Substitutions in a minibinder against an AcrR family regulator

The target is an AcrR family DNA-binding transcriptional regulator from Micromonosporaceae.

Target sequence: MSRSTENQTPGFTTREVTTEPMSAESDWREYGPLEFPRILDAALQAFYEHGYHGTTTRDLARRSGLSVPGVYHYYPSKQDILFDLMTVIIDELLVRSRQALATASADPRSQFDALVESLLRFHMYRRTGAMVSTAELRSLEPDNRARYVAKRDEQQRMLDGVILDGVRDGVFATAYPKDASRAIASLCVGVASWYRPDGTLPVDALLDRYLTIARSIVGISGETASGRSR

Starting binder: MSRSGFDEEEARSLIRRLIRLIDESGIADIRDMKWYKRRLRFMLSQPLSEETIRTIILLAKHILPEVKNPEVREQLEEVIRRLEEAARR

Here is the predicted structure of the unmutated complex.
């Protein structure tokens, strides 16, 4: 079991092959605590609490347990810290989205459900990072902003593609697939602003409700997906 | 075909060597180093771009001050230098 991290005899052949690996392919739904380096963890909290412009490098040094020169050894500027933080956050979103699509059945309905669930879970379990990313996009300098936006566009193209495939195959009935895609993305992003873990609804109930709404937006055809209905 | 300024095969080889140097350094179990190593593995599993190489160089520079073994540190510095050269091609 994972708790079997008992010490092995020193110098002995380490043929411990019975250590159960964490599941490599099922992790897109599973959220553990963030394990950011001290500087990025400090930045996440400080930017969330006071904003990018309201946070100083001295404050980041204090929060991370580094001297100001120590912070500058790792990052030449506060802008570099913000950009790296936002990059790490969106890269996790992209990884989880790709894993959701890769493990779901290939049909458009299954791809849609998995991708929308992945987006919803991300904005529930990574809400602080999602909120900082939304709030501080305008704080990125033009080159960094363009690089970040390219990753946002990659995420959007995943959702666009799934919805367009579903319309092509007669699974989704929406007349406005790109607008439906943007509406669903906005709905998922918005969860970060109001979701609270100690709220009255369990995560699974919120997911079911929001997936139902998303399916309504794309107009899921009510039959066997063979296209003989309607 | 656009020259992206790097040799992808060489860059991937250097990144693998970077990960091995972290393991050999004895620092891999330190909180921040575990995260940096996971991030490097993630980046190796993705398409490489000039931006990705520059990010890897930044991460390697985060690791460098934590490496106390002078032999490993020198090797790490050499890998960083070669990655910088690869990013320019």
């Amino acid at each position: 079991m994972s708790r079997s991290t008992e010490n092995q005899t020193p110098g002995f052949t380490t043929r411990e092959v019975t250590t159960e690996p964490m599941s490599a392919e099922s992790d897109w739904r599973e959220y553990g605590p963030l394990e950011f380096p001290r500087i990025l963890d400090a930045a996440l909290q400080a930017f969330y609490e006071h904003g990018y412009h309201g946070t100083t490098t001295r404050d980041l040094a204090r929060r991370s347990g580094l001297s100001v020169p120590g912070v500058y050894h790792y990052y030449p500027s506060k802008q570099d810290i913000l950009f790296d933080l936002m990059t790490v956050i969106i890269d996790e979103l992209l990884v989880r989205s790709r894993q959701a699509l890769a493990t779901a059945s290939a049909d458009p309905r299954s791809q849609f459900d998995a991708l929308v669930e992945s987006l919803l879970r991300f904005h529930m379990y990574r809400r602080t990072g999602a909120m900082v990313s939304t709030a501080e996009l305008r704080s990125l300098e033009p080159d960094n902003r363009a690089r970040y936006v390219a990753k946002r566009d990659e995420q959007q193209r995943m959702l666009d593609g799934v919805i367009l495939d579903g319309v092509r195959d007669g699974v989704f009935a929406t007349a406005y697939p790109k607008d439906a895609s943007r509406a669903i993305a906005s709905l998922c992003v918005g969860v970060a602003s109001w979701y609270r873990p100690d709220g009255t609804l369990p995560v699974d109930a919120l997911l079911d409700r929001y997936l139902t709404i998303a399916r309504s937006i794309v107009g899921i055809s009510g039959e066997t997906a063979s296209g003989r209905s309607r | 075909m656009s020259r992206s300024g790097f040799d992808e095969e060489e860059a991937r080889s250097l990144i693998r060597r970077l990960i091995r140097l972290i393991d050999e350094s004895g620092i891999a179990d330190i909180r921040d180093m575990k995260w940096y190593k996971r991030r490097l593995r993630f980046m190796l599993s993705q398409p490489l771009s000039e931006e990705t190489i520059r990010t890897i160089i930044l991460l390697a520079k985060h690791i460098l001050p934590e490496v106390k073994n002078p032999e490993v540190r020198e090797q790490l510095e050499e890998v960083i230098r070669r990655l910088e050269e690869a990013a320019r091609r």

All structures and binding outcomes here are computer predictions, not measurements.

1. On this prediction, p.Trp35Asn would make binding much weaker than in the starting design, our first baseline. Trp35, in binder helix 2, lies against the target's Phe36, Pro37, Leu40 and Val88. With Asn there, the model cannot place the binder reliably. A small polar amide is probably a poor cover for this hydrophobic patch.

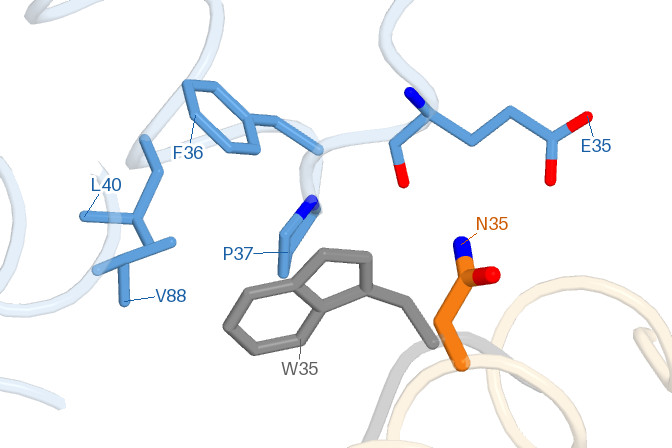
The p.Trp35Asn substitution overlaid on the earlier pose, with the old side chain gray, the new one orange and target residues, including Phe36, Pro37, Leu40 and Val88, blue. Each close-up shows one of several predicted models, with close polar atoms joined by dashes; the discussion ignores those that don't recur across predictions.

2. Bottom line on p.Phe42Met: improved predicted binding. In helix 2, Phe42 touches target Asp91 and Val95, whereas Met keeps only Val95. Binder Gln46 also picks up Val95, and Trp35 loses target Leu40. A flexible hydrophobic chain may fit here better than a rigid ring beside a carboxylate. This mutant becomes the baseline.

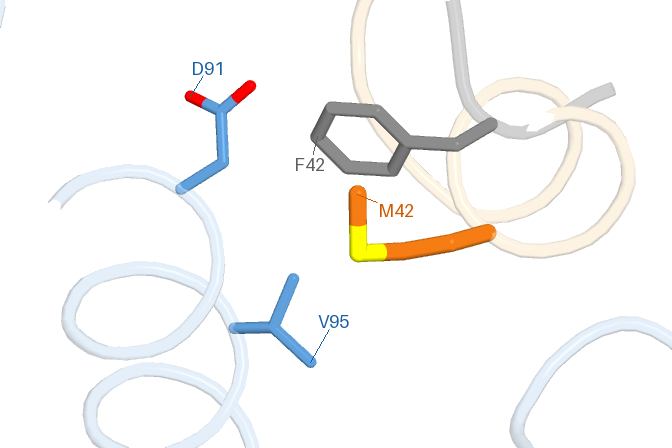
Binder p.Phe42Met with target Asp91 and Val95.

3. The p.Tyr36Glu mutant is predicted to bind far less strongly than the baseline. Tyr36, in helix 2, rests on target Pro37, and the mutant yields no dependable pose. Aromatic rings stack well on proline, which a carboxylate is unlikely to imitate.

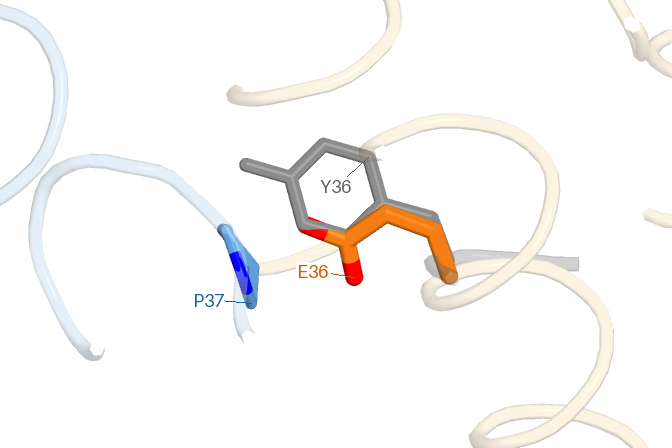
Binder p.Tyr36Glu with target Pro37.

4. Going by the model, p.Ser45Phe would weaken binding greatly. Ser45, in helix 2, has no lasting partner on the target. Phe reaches target Met22, but the binder moves: its Leu58 leaves target Tyr75 and Asp84, and its Arg54 draws away from target Arg147. The added bulk seems to buy one contact at the expense of helix 3's seating.

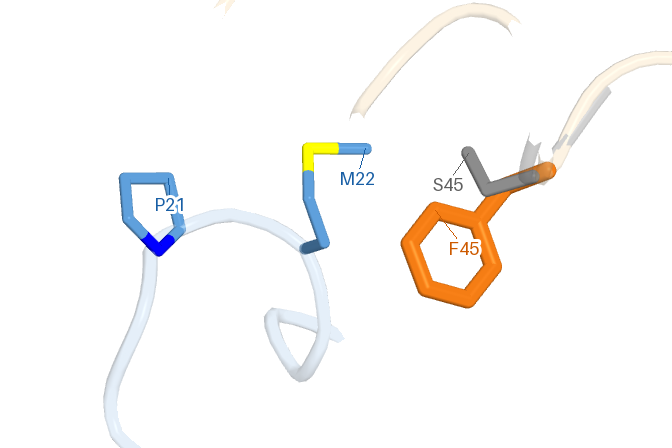
Binder p.Ser45Phe with target Pro21 and Met22.

5. For p.Gln46Arg, the verdict is much poorer predicted binding. From the loop after helix 2, Gln46 lies against target Val95 and Arg98 and hydrogen-bonds to the latter. The mutant has no trustworthy docked arrangement. Arg would remove a hydrogen-bond acceptor and bring positive charge up to Arg98, a likely cause.

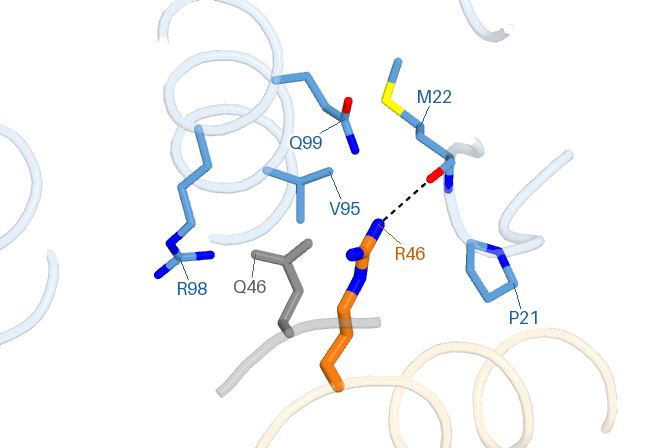
Binder p.Gln46Arg with target residues including Val95, Arg98 and Gln99.

6. The p.Lys61Pro mutant is expected to bind less strongly than the baseline. Lys61, in helix 3, only grazes target His73, and Pro grazes His73 and Tyr74. Although binder Trp35 regains target Leu40, Leu58 loses target Tyr75 and His62 loses its hydrogen bond to the target's Tyr74 backbone. Proline lacks a backbone NH, so it plausibly distorts the helix carrying those two residues.

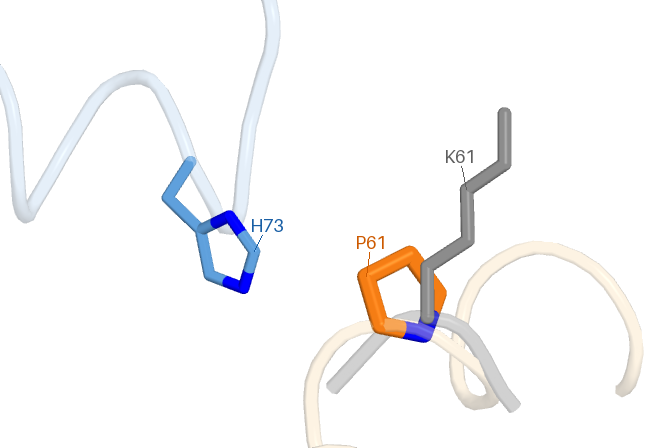
Binder p.Lys61Pro with target His73.

7. On this prediction, p.Asp32Glu would leave binding about the same. Either acid at this helix 2 position touches target Pro37, hydrogen-bonds to the backbone of target Arg38 and forms a salt bridge with its side chain. The binder shifts, its Tyr36 slipping off target Pro37 and its Pro65 off target His73, at no evident cost. The baseline keeps Asp.

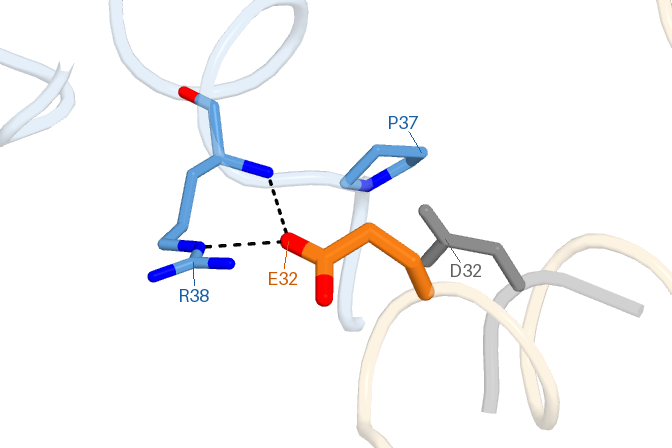
Binder p.Asp32Glu with target Pro37 and Arg38.

8. Bottom line on p.Glu51Lys: far poorer computed binding. Glu51, in helix 3, lies against target Arg147 and makes a salt bridge with it. After the charge reversal, the model finds no convincing pose, presumably because attraction has become repulsion.

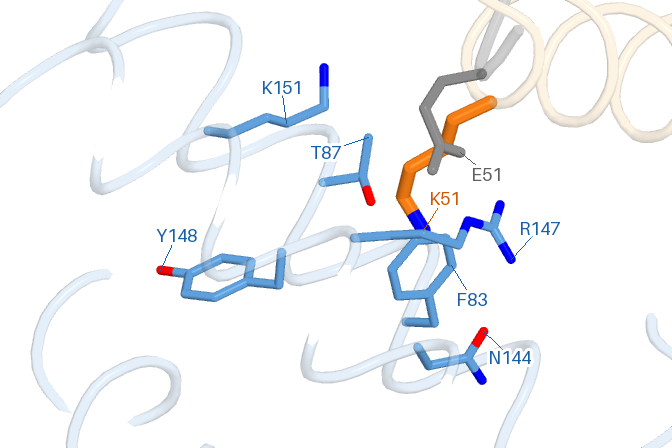
Binder p.Glu51Lys overlaid on the earlier pose, with target residues including Arg147, Tyr148 and Lys151.

9. The p.Arg41Lys mutant is predicted to bind about as strongly as the baseline. Neither side chain at this helix 2 position holds a consistent target contact, and the charge is unchanged, so there is probably little to gain or lose. Arg stays.

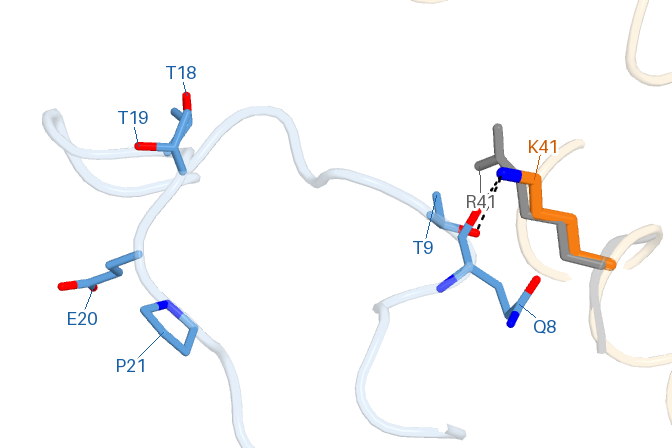
Binder p.Arg41Lys with target residues including Thr18, Thr19, Glu20 and Pro21.

10. According to the model, p.Arg54Phe would make binding much weaker. Arg54, in helix 3, lies against target Arg147 despite their like charges. Phe keeps the contact without the repulsion, but the binder repositions. Its Arg39 and Met43 gain target Asp91, while its Arg31 loses a hydrogen bond to the target's Phe36 backbone and ends up near target Arg38. Binder Leu58 and His62 also lose their packing against target Tyr75 and Tyr74, respectively. Those losses appear to outweigh any electrostatic relief.

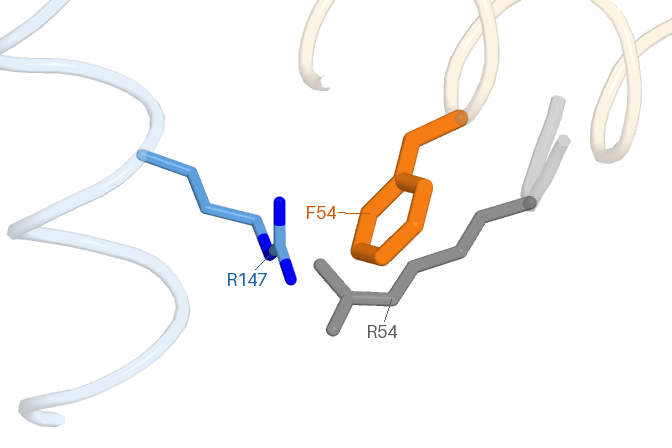
Binder p.Arg54Phe with target Arg147.

11. The upshot of p.Trp35Tyr is essentially unaffected predicted binding. Tyr covers the same target residues from helix 2 as Trp does: Phe36, Pro37 and Val88. A single aromatic ring thus seems enough for this patch. The baseline is unchanged.

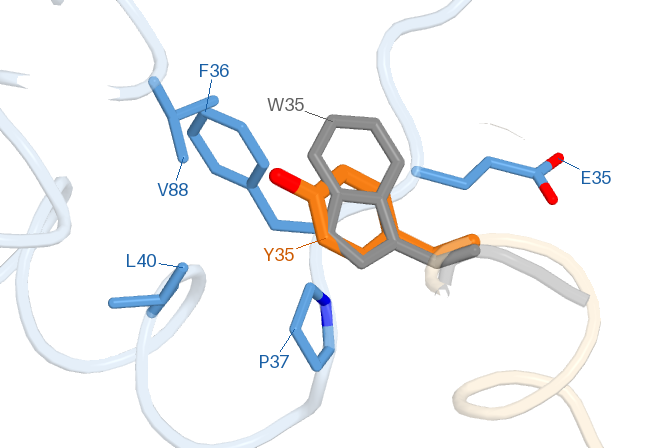
Binder p.Trp35Tyr with target residues including Phe36, Pro37 and Val88.

12. The p.Trp35Phe mutant is predicted to bind far more strongly than the baseline. Phe keeps target Phe36, Pro37 and Val88 and adds Leu34. Binder Met42 gains target Glu92, while Pro65 loses target His73. Taken with Asn and Tyr, this suggests the site prefers a compact ring with no polar group, since Tyr differs only by a hydroxyl and brings no gain. This mutant is the new baseline.

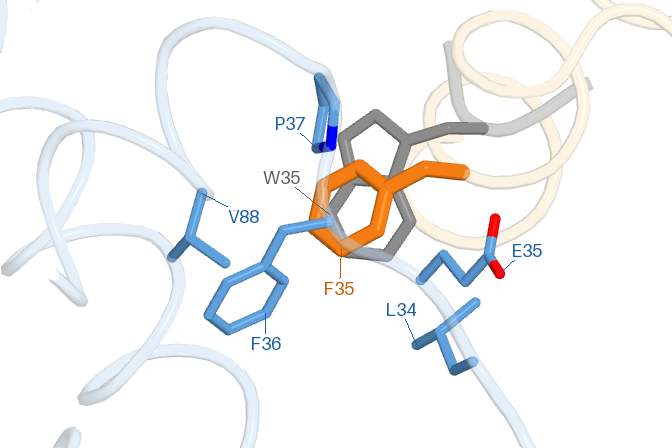
Binder p.Trp35Phe with target Leu34, Glu35, Phe36, Pro37 and Val88.

13. On this prediction, p.Ser2Asn would make no real difference to binding. Position 2 is in the binder's N-terminal loop, where neither residue engages the target. The pose moves and binder Pro65 recovers target His73, without apparent benefit. Ser is retained.

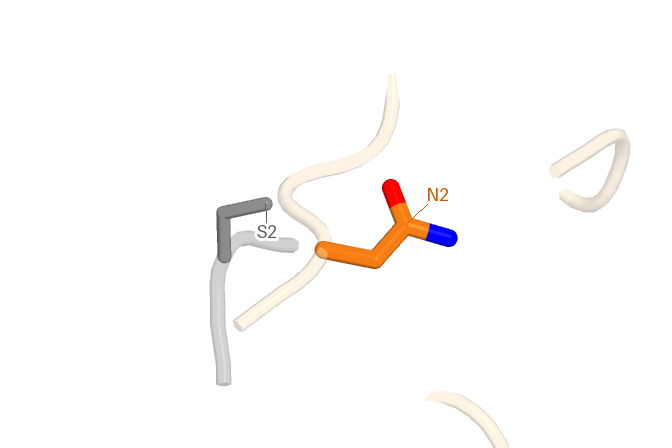
Binder p.Ser2Asn, with no target residue close enough to draw.

14. Bottom line on p.Met42Phe: much poorer modelled binding. Restoring the original helix 2 residue trades target Glu92 for Asp91 while keeping Val95. The binder shifts and its Phe35 loses target Leu34. Binder Arg38 moves away from target Arg96 and Arg126, but escaping those like charges does not compensate. As in mutant 2, the flexible Met seems the better fit.

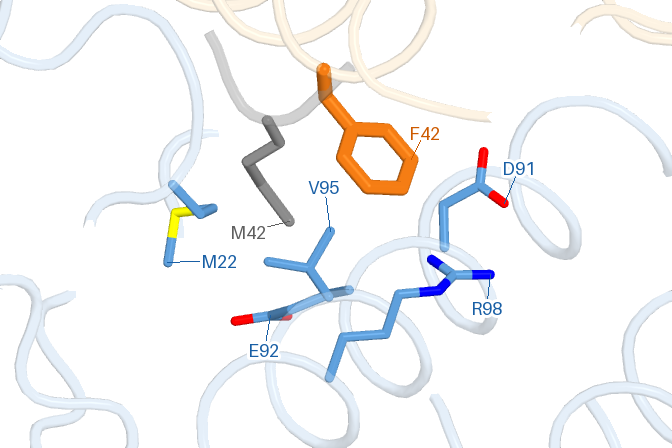
Binder p.Met42Phe with target residues including Asp91, Glu92 and Val95.

15. With Phe35 now in place, the p.Asp32Glu mutant is again expected to bind about as strongly as the baseline. Glu preserves the contact with target Pro37 and both the backbone hydrogen bond and the salt bridge to target Arg38. The site apparently tolerates either length of acid, and Asp remains.

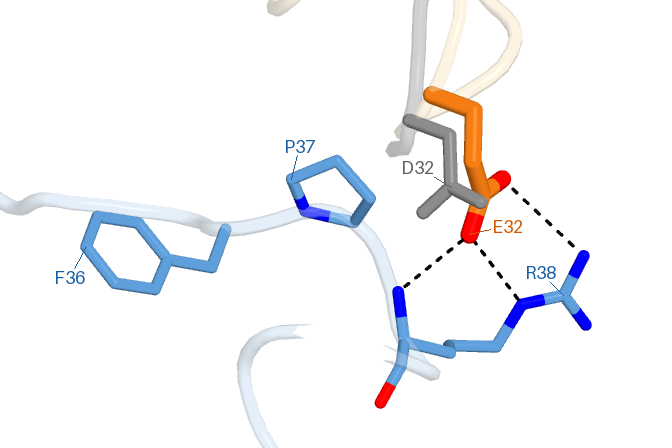
Binder p.Asp32Glu with target Phe36, Pro37 and Arg38.

16. By the model's estimate, p.Arg41Lys would leave the current baseline's binding much as it is. Arg41 brushes target Val17, Thr18 and Met22 from helix 2, while Lys brushes Glu20 in a shifted pose. Such glancing contacts probably contribute little, and the substitution is not kept.

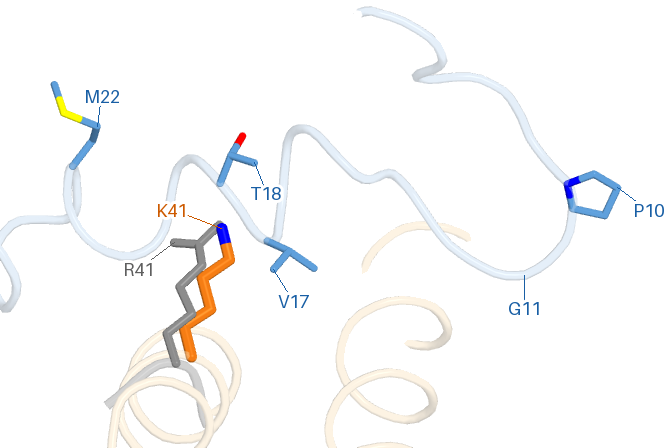
Binder p.Arg41Lys with target residues including Val17, Thr18 and Met22.

17. For p.Tyr36Lys, the result is poorer predicted binding. Lys gives up Tyr's contact from helix 2 to target Pro37 and finds no stable replacement. Binder Phe35, Arg54 and Leu58 lose target Leu34, Arg147 and Tyr75, respectively, though binder Pro65 gains target His73 and Glu66 hydrogen-bonds to target Tyr74. Both charges have now fared worse here, which points to loss of the ring as a shared cause.

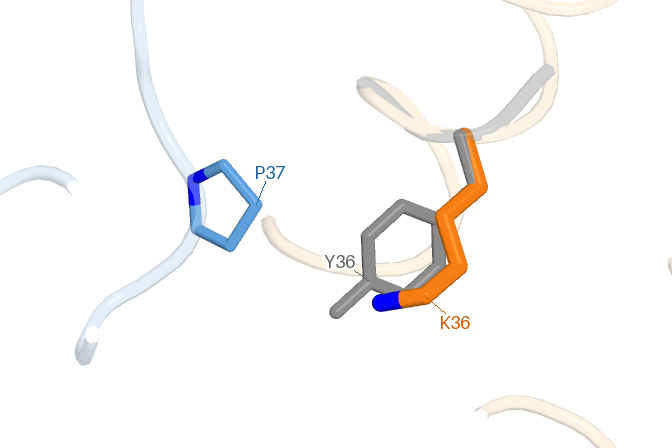
Binder p.Tyr36Lys with target Pro37.

18. The p.Pro65Ile mutant is predicted to bind more strongly than the baseline. Pro65, in helix 3, scarcely reaches target His73 and Tyr74, whereas Ile sits against both. Binder Glu66 gains a salt bridge to target Arg38 and a hydrogen bond to target Tyr74, although Phe35 loses target Leu34. The larger hydrophobic side chain probably fills the space better, and removing proline may also steady the helix. The substitution is kept.

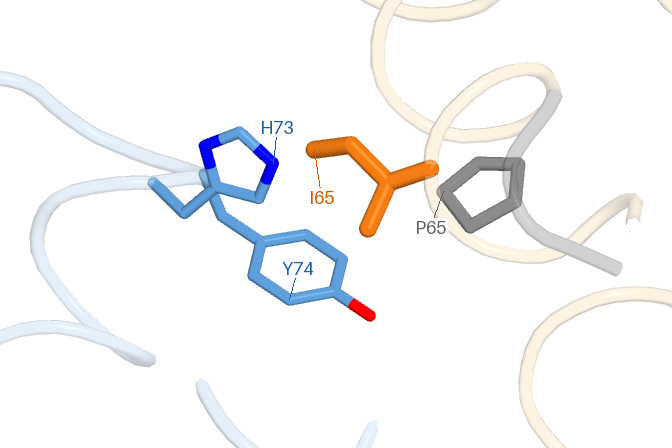
Binder p.Pro65Ile with target His73 and Tyr74.

The best design overall combines p.Trp35Phe, p.Phe42Met and p.Pro65Ile. Its interface is confidently modelled, and its predicted binding is far better than that of the start.

Final binder: MSRSGFDEEEARSLIRRLIRLIDESGIADIRDMKFYKRRLRMMLSQPLSEETIRTIILLAKHILIEVKNPEVREQLEEVIRRLEEAARR

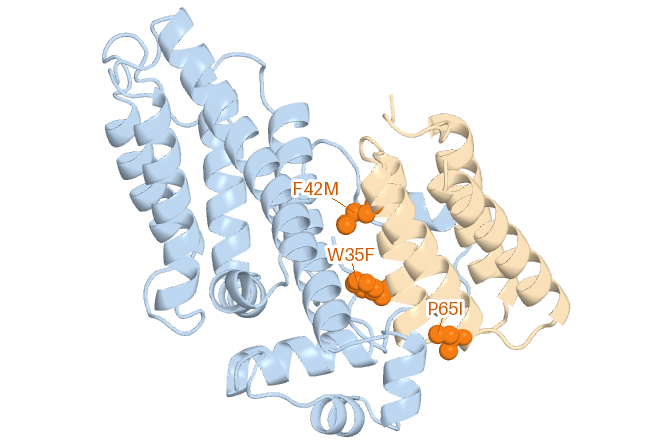
The final complex, with the target pale blue, the binder pale orange and the side chains that differ from the start as orange spheres.

For this target, the predictions favor well-fitted hydrophobic side chains on binder helices 2 and 3. They prefer Phe at 35 over target Phe36, Pro37 and Val88, Tyr at 36 on target Pro37, Met at 42 on target Val95, and Ile at 65 against target His73 and Tyr74. Binder Leu58 and His62 were never substituted, but their contacts with target Tyr74 and Tyr75 weaken or vanish in several poorer mutants and look worth protecting.

Around these, the predictions favor partners for the target's arginines: Asp or Glu at 32 for Arg38, Gln at 46 for Arg98, and Glu at 51 for Arg147. The final model also pairs binder Arg31, Arg38, Arg39 and Glu66 with target Asp41, Glu92, Asp84 and Arg38, respectively, though no substitution tests those pairs. Binder positions 2 and 41 tolerate the conservative changes tried.

The predictions argue against a small polar residue at 35, either charge at 36, positive charge at 46 or 51, proline at 61, and Phe at 42, 45 or 54, where the ring comes with a displaced binder.